Nanobody mutations against a DUF995 domain-containing protein from Paracoccaceae

A leucine on a short helix, flanked by acidic residues, is the most distinctive feature of this site on a DUF995 domain-containing protein from Paracoccaceae. The binder is a 123-residue nanobody. Every structure and effect on binding described here is a computed estimate, and none has been measured.

Target sequence: MRYFCAVLAMMAGPAFSDEWAALDGLEVAAALTDRTVDYEGAWQRFNASGTTLYNAGVDSWGTWAVRGSKYCSQWPPNSAWACFDVDLKVDGSAVRFRGQGADVTVGVYRSTQ

Starting binder sequence: QVQLVETGGGLVQAGGSLRLSCVASGGTDSISVMGWFRQAPGKERDFVAGINTRSGSTYYQDSVKGRFTISRDNAKNTVYLQMNSLKPEDTAVYYCKAVYMIGGVIVDLDGVWGRGTLVTVSS

The predicted pose of the binder on its target:
């Protein structure tokens, strides 16, 4: 006779969820200006001039601005601006761009050294 | 504790100019970024302009670029907002805000706010 023992693996969460704080317009400007963030397979630099460089293997130049509390960008040849809410990770290591719905992109700050 | 006092608000005709001042006092060495917001009646507080007090980098809302200039006198712990070519839609209470950063990281998102100064632009 064989007993089937159901082993209940309790998945204990090893850590609590990360905390994020929503930024106002001044904080968005401060968090992005002259900074570079890394995405999965890409990176982006936000220049004080209002230009932004996105690289996913090839350079793409756009324009960015703060409107209200949002980060907004425009990417030629498209003339439309896209705007996102911005959160800062509580430990200061990353920013998060929130689009409509569940559209979320995390950029980790690149080391300056 | 850091305190912020705004001055320079008033009544001005459309096309006119005003200069706002924000004087910071108290432990100001921790302030890395200062800026201006405005709130029109019944509207949310809106970002206008900011300055990194160490690098001198400036940031502007699109609607004020070319008309407004932010600057800082570090010796006086004062940030200025020069407002030119004023329009009735610039009418608002203008607030100064200071933000604390250490090592390029914002460490207190609440920051410090001034009490505000009223700007009224008549047509």
């Amino acid at each position: 006779m064989r007993y089937f023992c159901a082993v209940l693996a309790m998945m204990a969460g090893p850590a609590f969820s990360d905390e994020w704080a929503a930024l106002d317009g001044l904080e968005v400007a401060a968090a992005l200006t002259d900074r570079t963030v890394d995405y999965e397979g890409a990176w982006q630099r936000f220049n004080a001039s209002g230009t932004t460089l996105y690289n996913a293997g090839v350079d793409s130049w756009g324009t960015w601005a703060v409107r209200g509390s949002k980060y907004c960008s425009q990417w030629p040849p498209n003339s439309a601006w896209a705007c996102f809410d911005v959160d800062l990770k509580v430990d200061g290591s990353a920013v998060r761009f929130r689009g409509q719905g569940a559209d979320v992109t995390v950029g980790v700050y690149r080391s300056t050294q | 504790q850091v305190q912020l006092v705004e001055t320079g608000g008033g009544l001005v005709q459309a096309g006119g100019s005003l200069r706002l001042s924000c004087v910071a006092s108290g432990g100001t060495d921790s302030i890395s970024v200062m800026g201006w917001f405005r709130q029109a009646p019944g509207k949310e507080r809106d970002f206008v302009a900011g300055i990194n007090t160490r690098s001198g980098s400036t940031y502007y809302q699109d609607s004020v670029k070319g008309r407004f200039t932010i600057s800082r006198d570090n010796a006086k712990n004062t940030v200025y907002l020069q407002m030119n070519s004023l329009k009735p839609e610039d009418t608002a209470v203008y607030y100064c805000k200071a933000v604390y950063m250490i090592g390029g990281v914002i460490v207190d998102l609440d920051g410090v706010w001034g009490r505000g100064t009223l700007v009224t632009v008549s047509s």

Residues are numbered sequentially along each chain, not by an antibody scheme. The leucine is target L26, in the helix that runs from G25 to A31. In the starting model, binder V33, F37, F47, K97 and V99 gather around it. Binder K97 also forms salt bridges with target D24 and E27, and binder D62 forms one with target R67.

Trial 1. If S57T is applied to the starting binder, predicted binding goes up. Binder S57, in CDR2, only grazes target T33, D34 and A48, and threonine stays just as lightly in touch with T33 and D34. Nearby, binder Y59 gains contact with target A30. The branched side chain may steady this part of CDR2, since its own contacts explain little. S57T is carried forward.

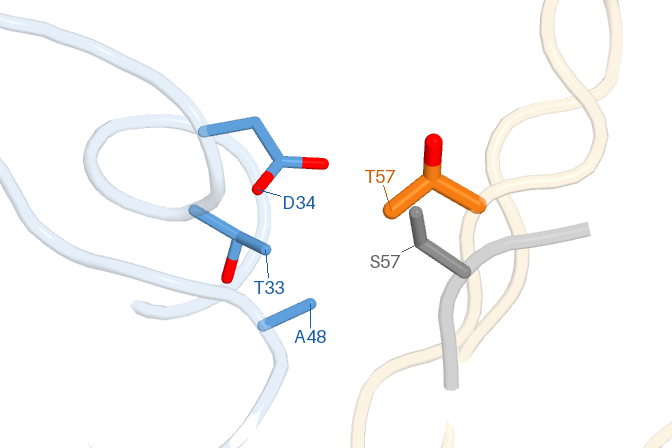
S57T near target T33, D34 and A48, with the old side chain in gray, the new one in orange and target residues in blue. The close-ups each come from a single predicted structure, whose polar contacts are dashed; the text goes by what most predictions agree on, which may be fewer bonds.

Trial 2. Modelling places Y59G far below the best design so far. Binder Y59, also in CDR2, lies against target A29, A30 and T33. With glycine there, the binder finds no reliable placement on the target. Alanines offer a low, nonpolar surface that suits a broad ring, and losing that cover probably removes a main support of the interface.

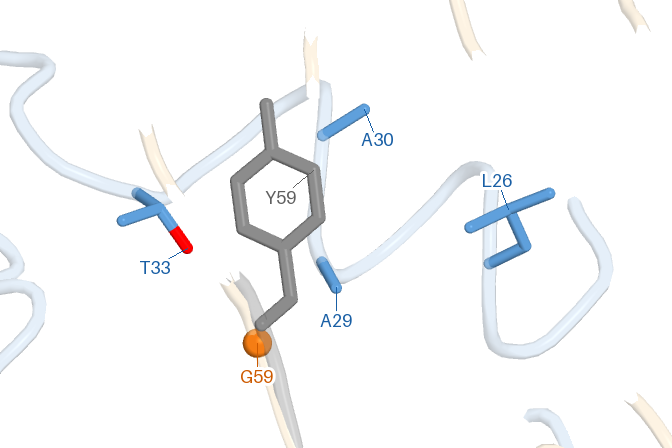
Y59G with target L26, A29, A30 and T33.

Trial 3. G50T, compared with the best design so far, produces much looser predicted binding. Binder G50 in CDR2 makes only slight contact with target L26, and the threonine variant yields no dependable complex. The lack of a side chain may be what counts here, leaving room for the target helix to come close.

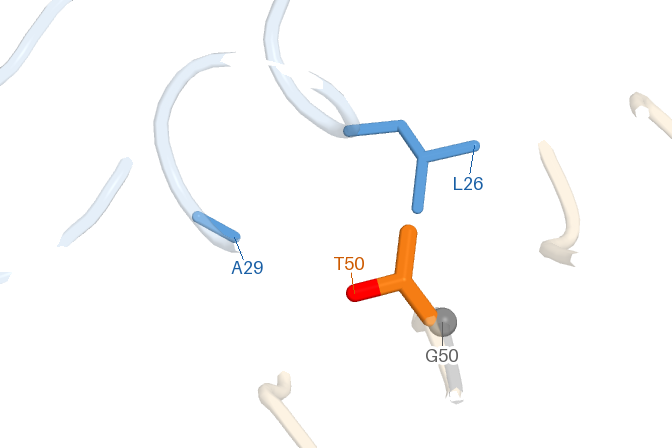
G50T with target L26 and A29.

Trial 4. The mutation G50R underperforms the best design so far by a wide predicted margin. Where glycine just reaches target L26, arginine brings a long, charged side chain, and the binding mode becomes uncertain. Since the small, neutral threonine also fares badly, crowding is a likelier common cause than charge.

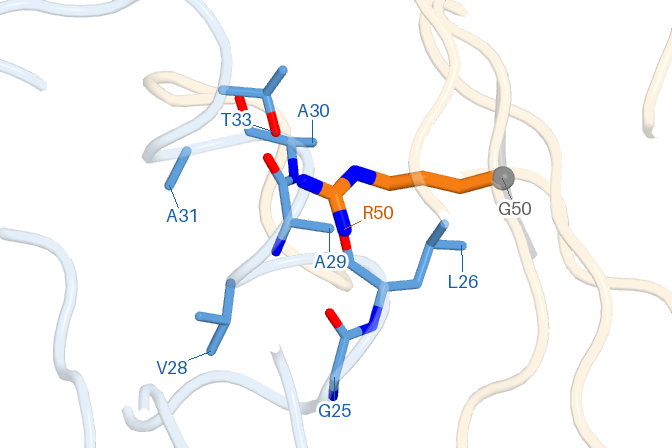
G50R with target helix residues including L26, A29 and A30.

Trial 5. Consider K97H, which is expected to worsen binding greatly. Binder K97, in CDR3, lies along target L26 and pairs with D24 and E27, although it also sits near the like charge of target R2. The histidine variant cannot be placed with confidence. Histidine is shorter and mostly uncharged at neutral pH, so it is unlikely to preserve the salt bridges.

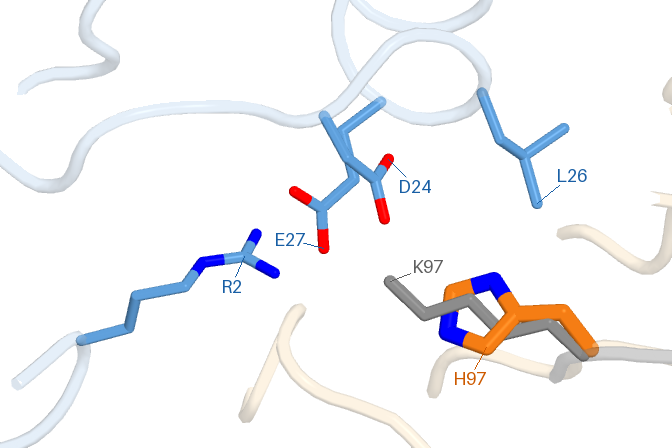
K97H with target R2, D24, L26 and E27.

Trial 6. With M101R applied, predicted binding drops sharply. Binder M101 in CDR3 touches target A30 in the starting model but has no consistent partner in the best design so far. Even so, arginine leaves the complex without a settled arrangement. Lost contacts do not explain this, though a charge may be unwelcome near the nonpolar helix face.

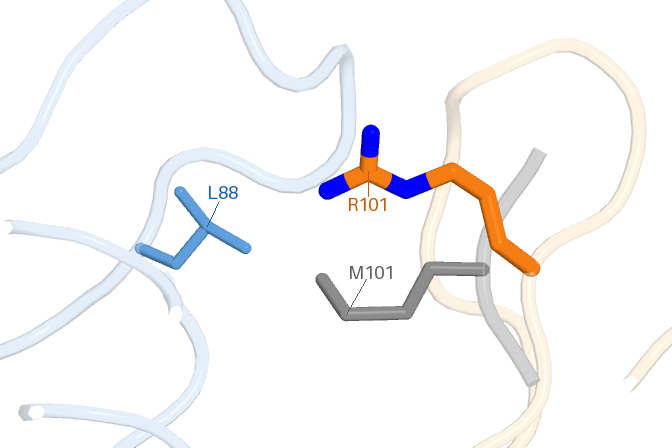
M101R near target L88.

Trial 7. The prediction for K97P lands far below the best design so far. Proline gives up both the charge that pairs with target D24 and E27 and the long stem that rests against L26, and no credible complex emerges. It may distort the backbone too, but the similar result with histidine points to the loss of lysine itself.

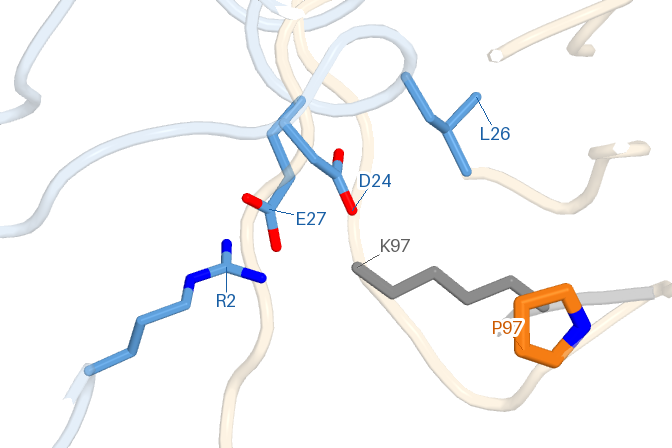
K97P with target R2, D24, L26 and E27.

Trial 8. Y59R gives far weaker predicted binding than the best design so far. The tyrosine's contacts with target A29, A30 and T33 give way to a model too uncertain to read. Arginine is large, yet it fares badly just as glycine does, which suggests that this uncharged patch needs a ring more than bulk alone.

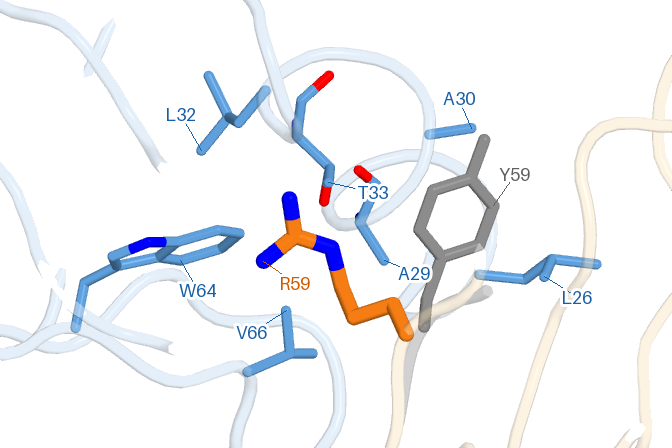
Y59R with target residues including L26, A29, A30 and T33.

Trial 9. M101I falls short of the best design so far in predicted binding. Isoleucine reaches target A30, where methionine has no stable contact in the comparison model, so the contacts do not account for the decline. The CDR3 loop may prefer a flexible, unbranched and uncharged side chain, which would fit the arginine result as well.

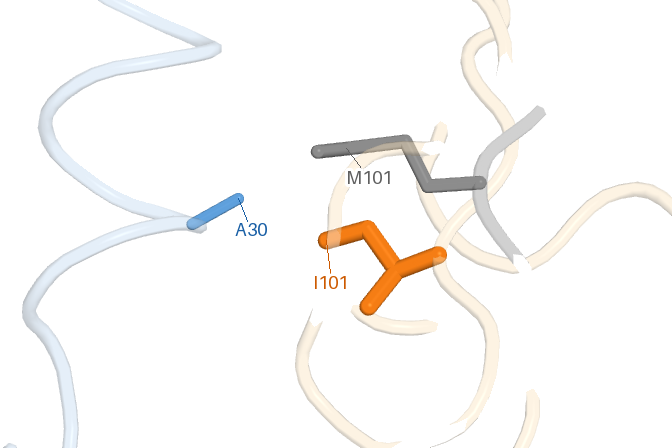
M101I with target A30.

Trial 10. Take L109E, which is predicted to leave binding about the same. Binder L109 in CDR3 rests against target A21, L23 and E27 and makes a backbone hydrogen bond to R2. Glutamate keeps only the A21 contact, while binder V99 picks up target E27. The lost contacts seem either dispensable or offset by that gain. The mutation is not kept.

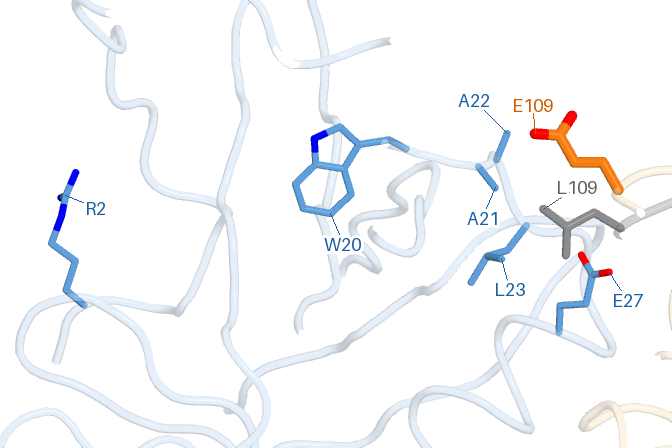
L109E with target residues including R2, A21, L23 and E27.

Trial 11. If Y59W is introduced, predicted binding rises substantially. Tryptophan retains the tyrosine's contacts with target A29, A30 and T33, extends to L26 and adds a hydrogen bond to T33. Its wider ring system appears to cover more of the helix while supplying a polar group for the threonine. The best design so far becomes S57T/Y59W.

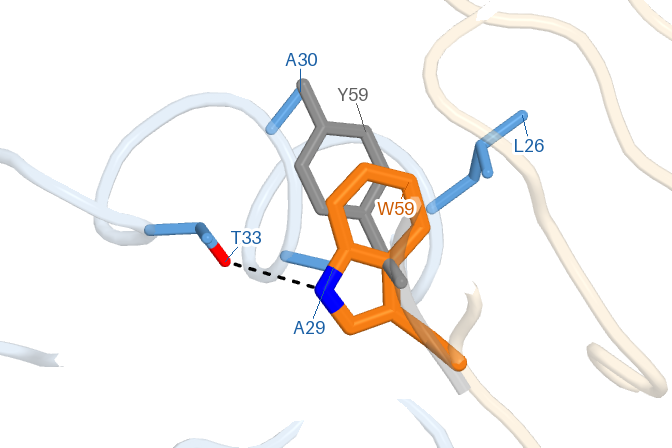
Y59W with target L26, A29, A30 and T33.

Trial 12. Modelling puts V99A below the best design so far. Binder V99 in CDR3 presses against target L26, whereas alanine keeps no lasting contact with the target. A new contact between binder V105 and target G92 does not make up the difference. The shorter side chain probably leaves a gap beside the central leucine.

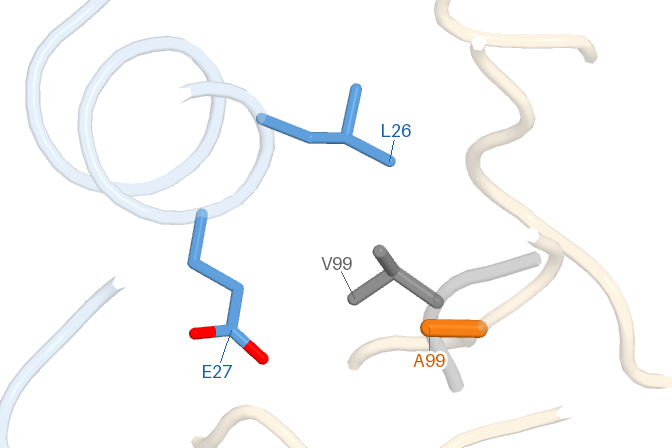
V99A with target L26 and E27.

Trial 13. V99L, set against the best design so far, produces tighter predicted binding. Leucine keeps the contact with target L26 and also reaches E27. Read alongside the alanine result, this suggests space that a longer nonpolar side chain can usefully fill. The mutation is carried forward, giving S57T/Y59W/V99L.

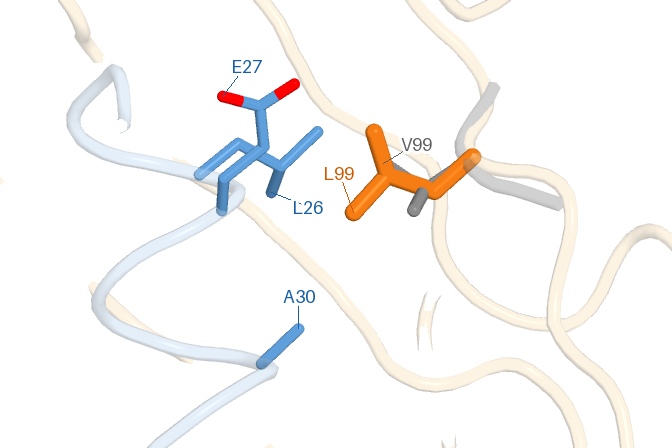
V99L with target L26, E27 and A30.

Trial 14. The mutation Y100S roughly matches the best design so far in predicted binding. Neither tyrosine nor serine at this CDR3 position engages the target consistently, which probably explains the tolerance. Binder I106 gains target A31 and binder L109 gains target L88, with no clear benefit. Y100 stays.

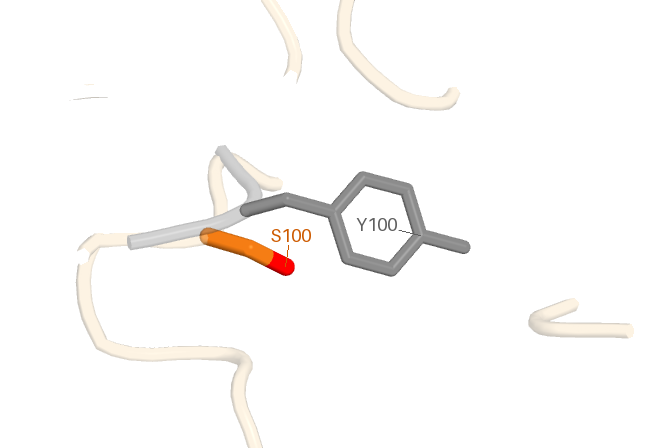
Y100S, with no target residue close enough to be drawn.

Trial 15. Consider I106L, which is expected to weaken binding markedly. Binder I106 in CDR3 sits against target E27, and leucine keeps that contact while adding L88. In the framework, however, binder Q61 loses touch with target R67. The local contacts do not explain so large a drop. Moving the side chain's branch point may reshape CDR3 and shift how the binder sits.

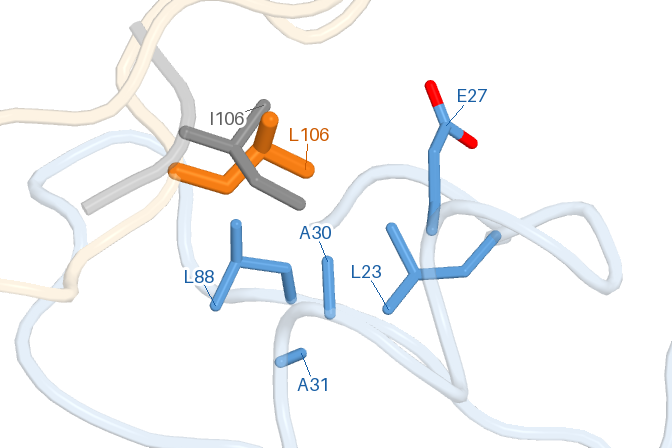
I106L with target L23, E27, A30, A31 and L88.

Trial 16. If G35W is applied, predicted binding goes down steeply. Binder G35 in CDR1 only brushes target L26, and with tryptophan there the model cannot settle on a complex. The ring probably occupies the space that the target leucine needs.

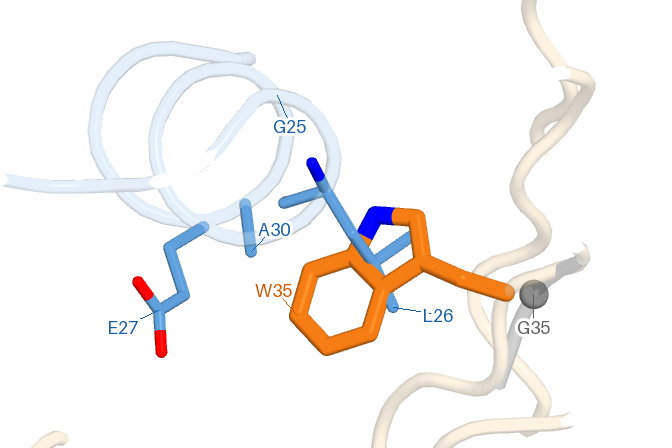
G35W with target G25, L26, E27 and A30.

Trial 17. The prediction for G35V sits far below the best design so far. Valine is much smaller than tryptophan and chemically a good partner for target L26, yet it too replaces glycine's light contact with an unreliable placement. As at binder G50, there seems to be very little room for a side chain.

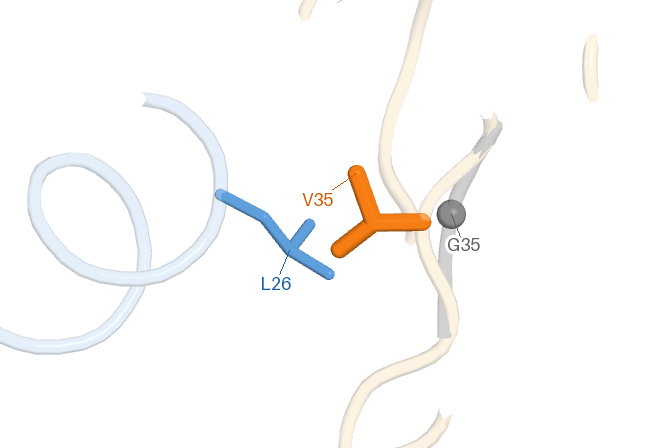
G35V with target L26.

Trial 18. I106H yields much looser predicted binding than the best design so far. Histidine loses the isoleucine's contact with target E27 and finds no regular partner. Binder V107 gains target L88, while binder V33 comes away from target A30. Together with the leucine result, this suggests that the shape of isoleucine helps position CDR3 and the surfaces around it.

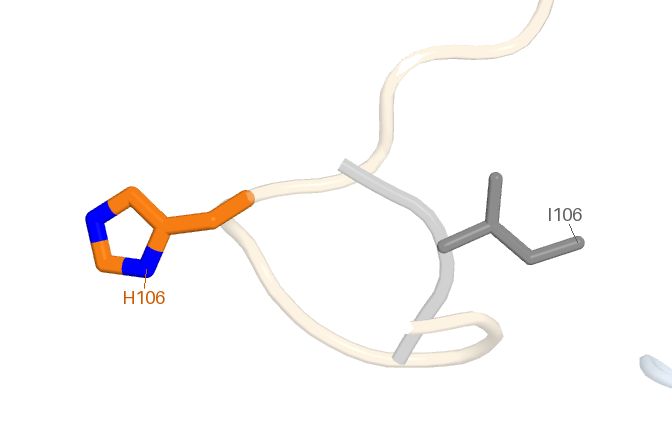
I106H, with no target residue close enough to be drawn.

Trial 19. L99R trails the best design so far by a large predicted margin. Binder L99 lies against target L26 and E27, and the arginine variant has no trustworthy bound arrangement. Although E27 might seem to invite a positive charge, binder K97 already pairs with it. Arginine would probably crowd that lysine and put charge against the nonpolar L26.

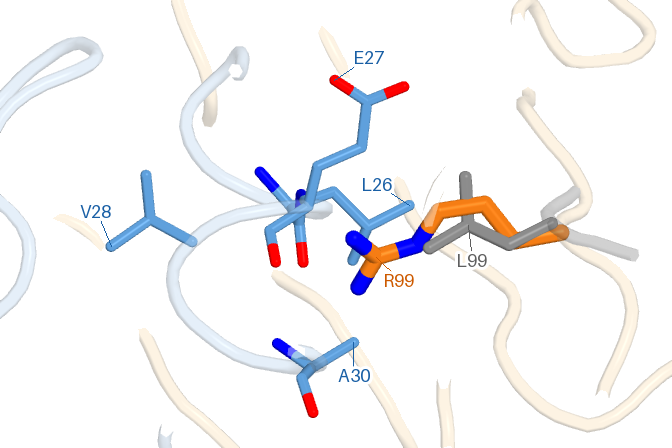
L99R with target L26, E27, V28 and A30.

The best design overall is S57T/Y59W/V99L. Its modelled interface is confident, and it is predicted to bind far better than the starting binder.

Final binder sequence: QVQLVETGGGLVQAGGSLRLSCVASGGTDSISVMGWFRQAPGKERDFVAGINTRSGTTWYQDSVKGRFTISRDNAKNTVYLQMNSLKPEDTAVYYCKALYMIGGVIVDLDGVWGRGTLVTVSS

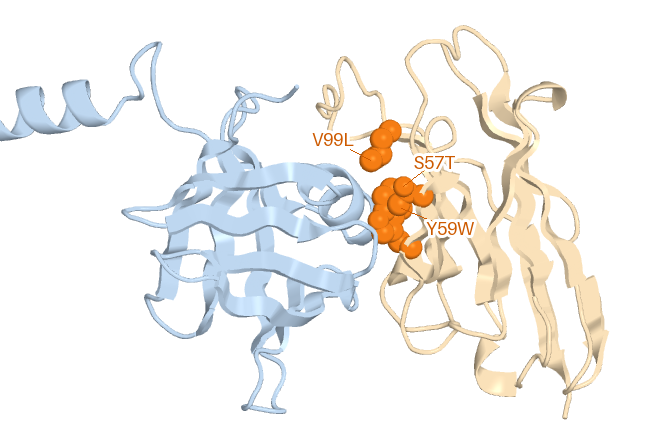
The final complex, with the target in pale blue, the binder in pale orange and the S57T/Y59W/V99L side chains as orange spheres.

The predictions favor a binder that encloses target L26 in nonpolar side chains while leaving it room. Binder V33, F37, F47, W59, L99 and the stem of K97 form that enclosure, with glycine preferred at 35 and 50. Position 59 does best with a broad aromatic ring that covers target A29 and A30 and hydrogen bonds to T33. At 99, leucine is preferred to valine, and valine to alanine. Threonine helps at 57, perhaps indirectly.

Around this core, the models favor lysine at binder 97 to pair with target D24 and E27, methionine at 101 and isoleucine at 106. The salt bridge from binder D62 to target R67 and the backbone hydrogen bond from binder G104 to target R35 appear in both the starting and final models, but no trial mutates either residue. Binder positions 100 and 109 each tolerate the substitution tried. The changes the predictions disfavor are added bulk at 35 or 50, arginine at 59, 99 or 101, smaller side chains at 59 or 99, the loss of K97, and even conservative swaps at 101 and 106.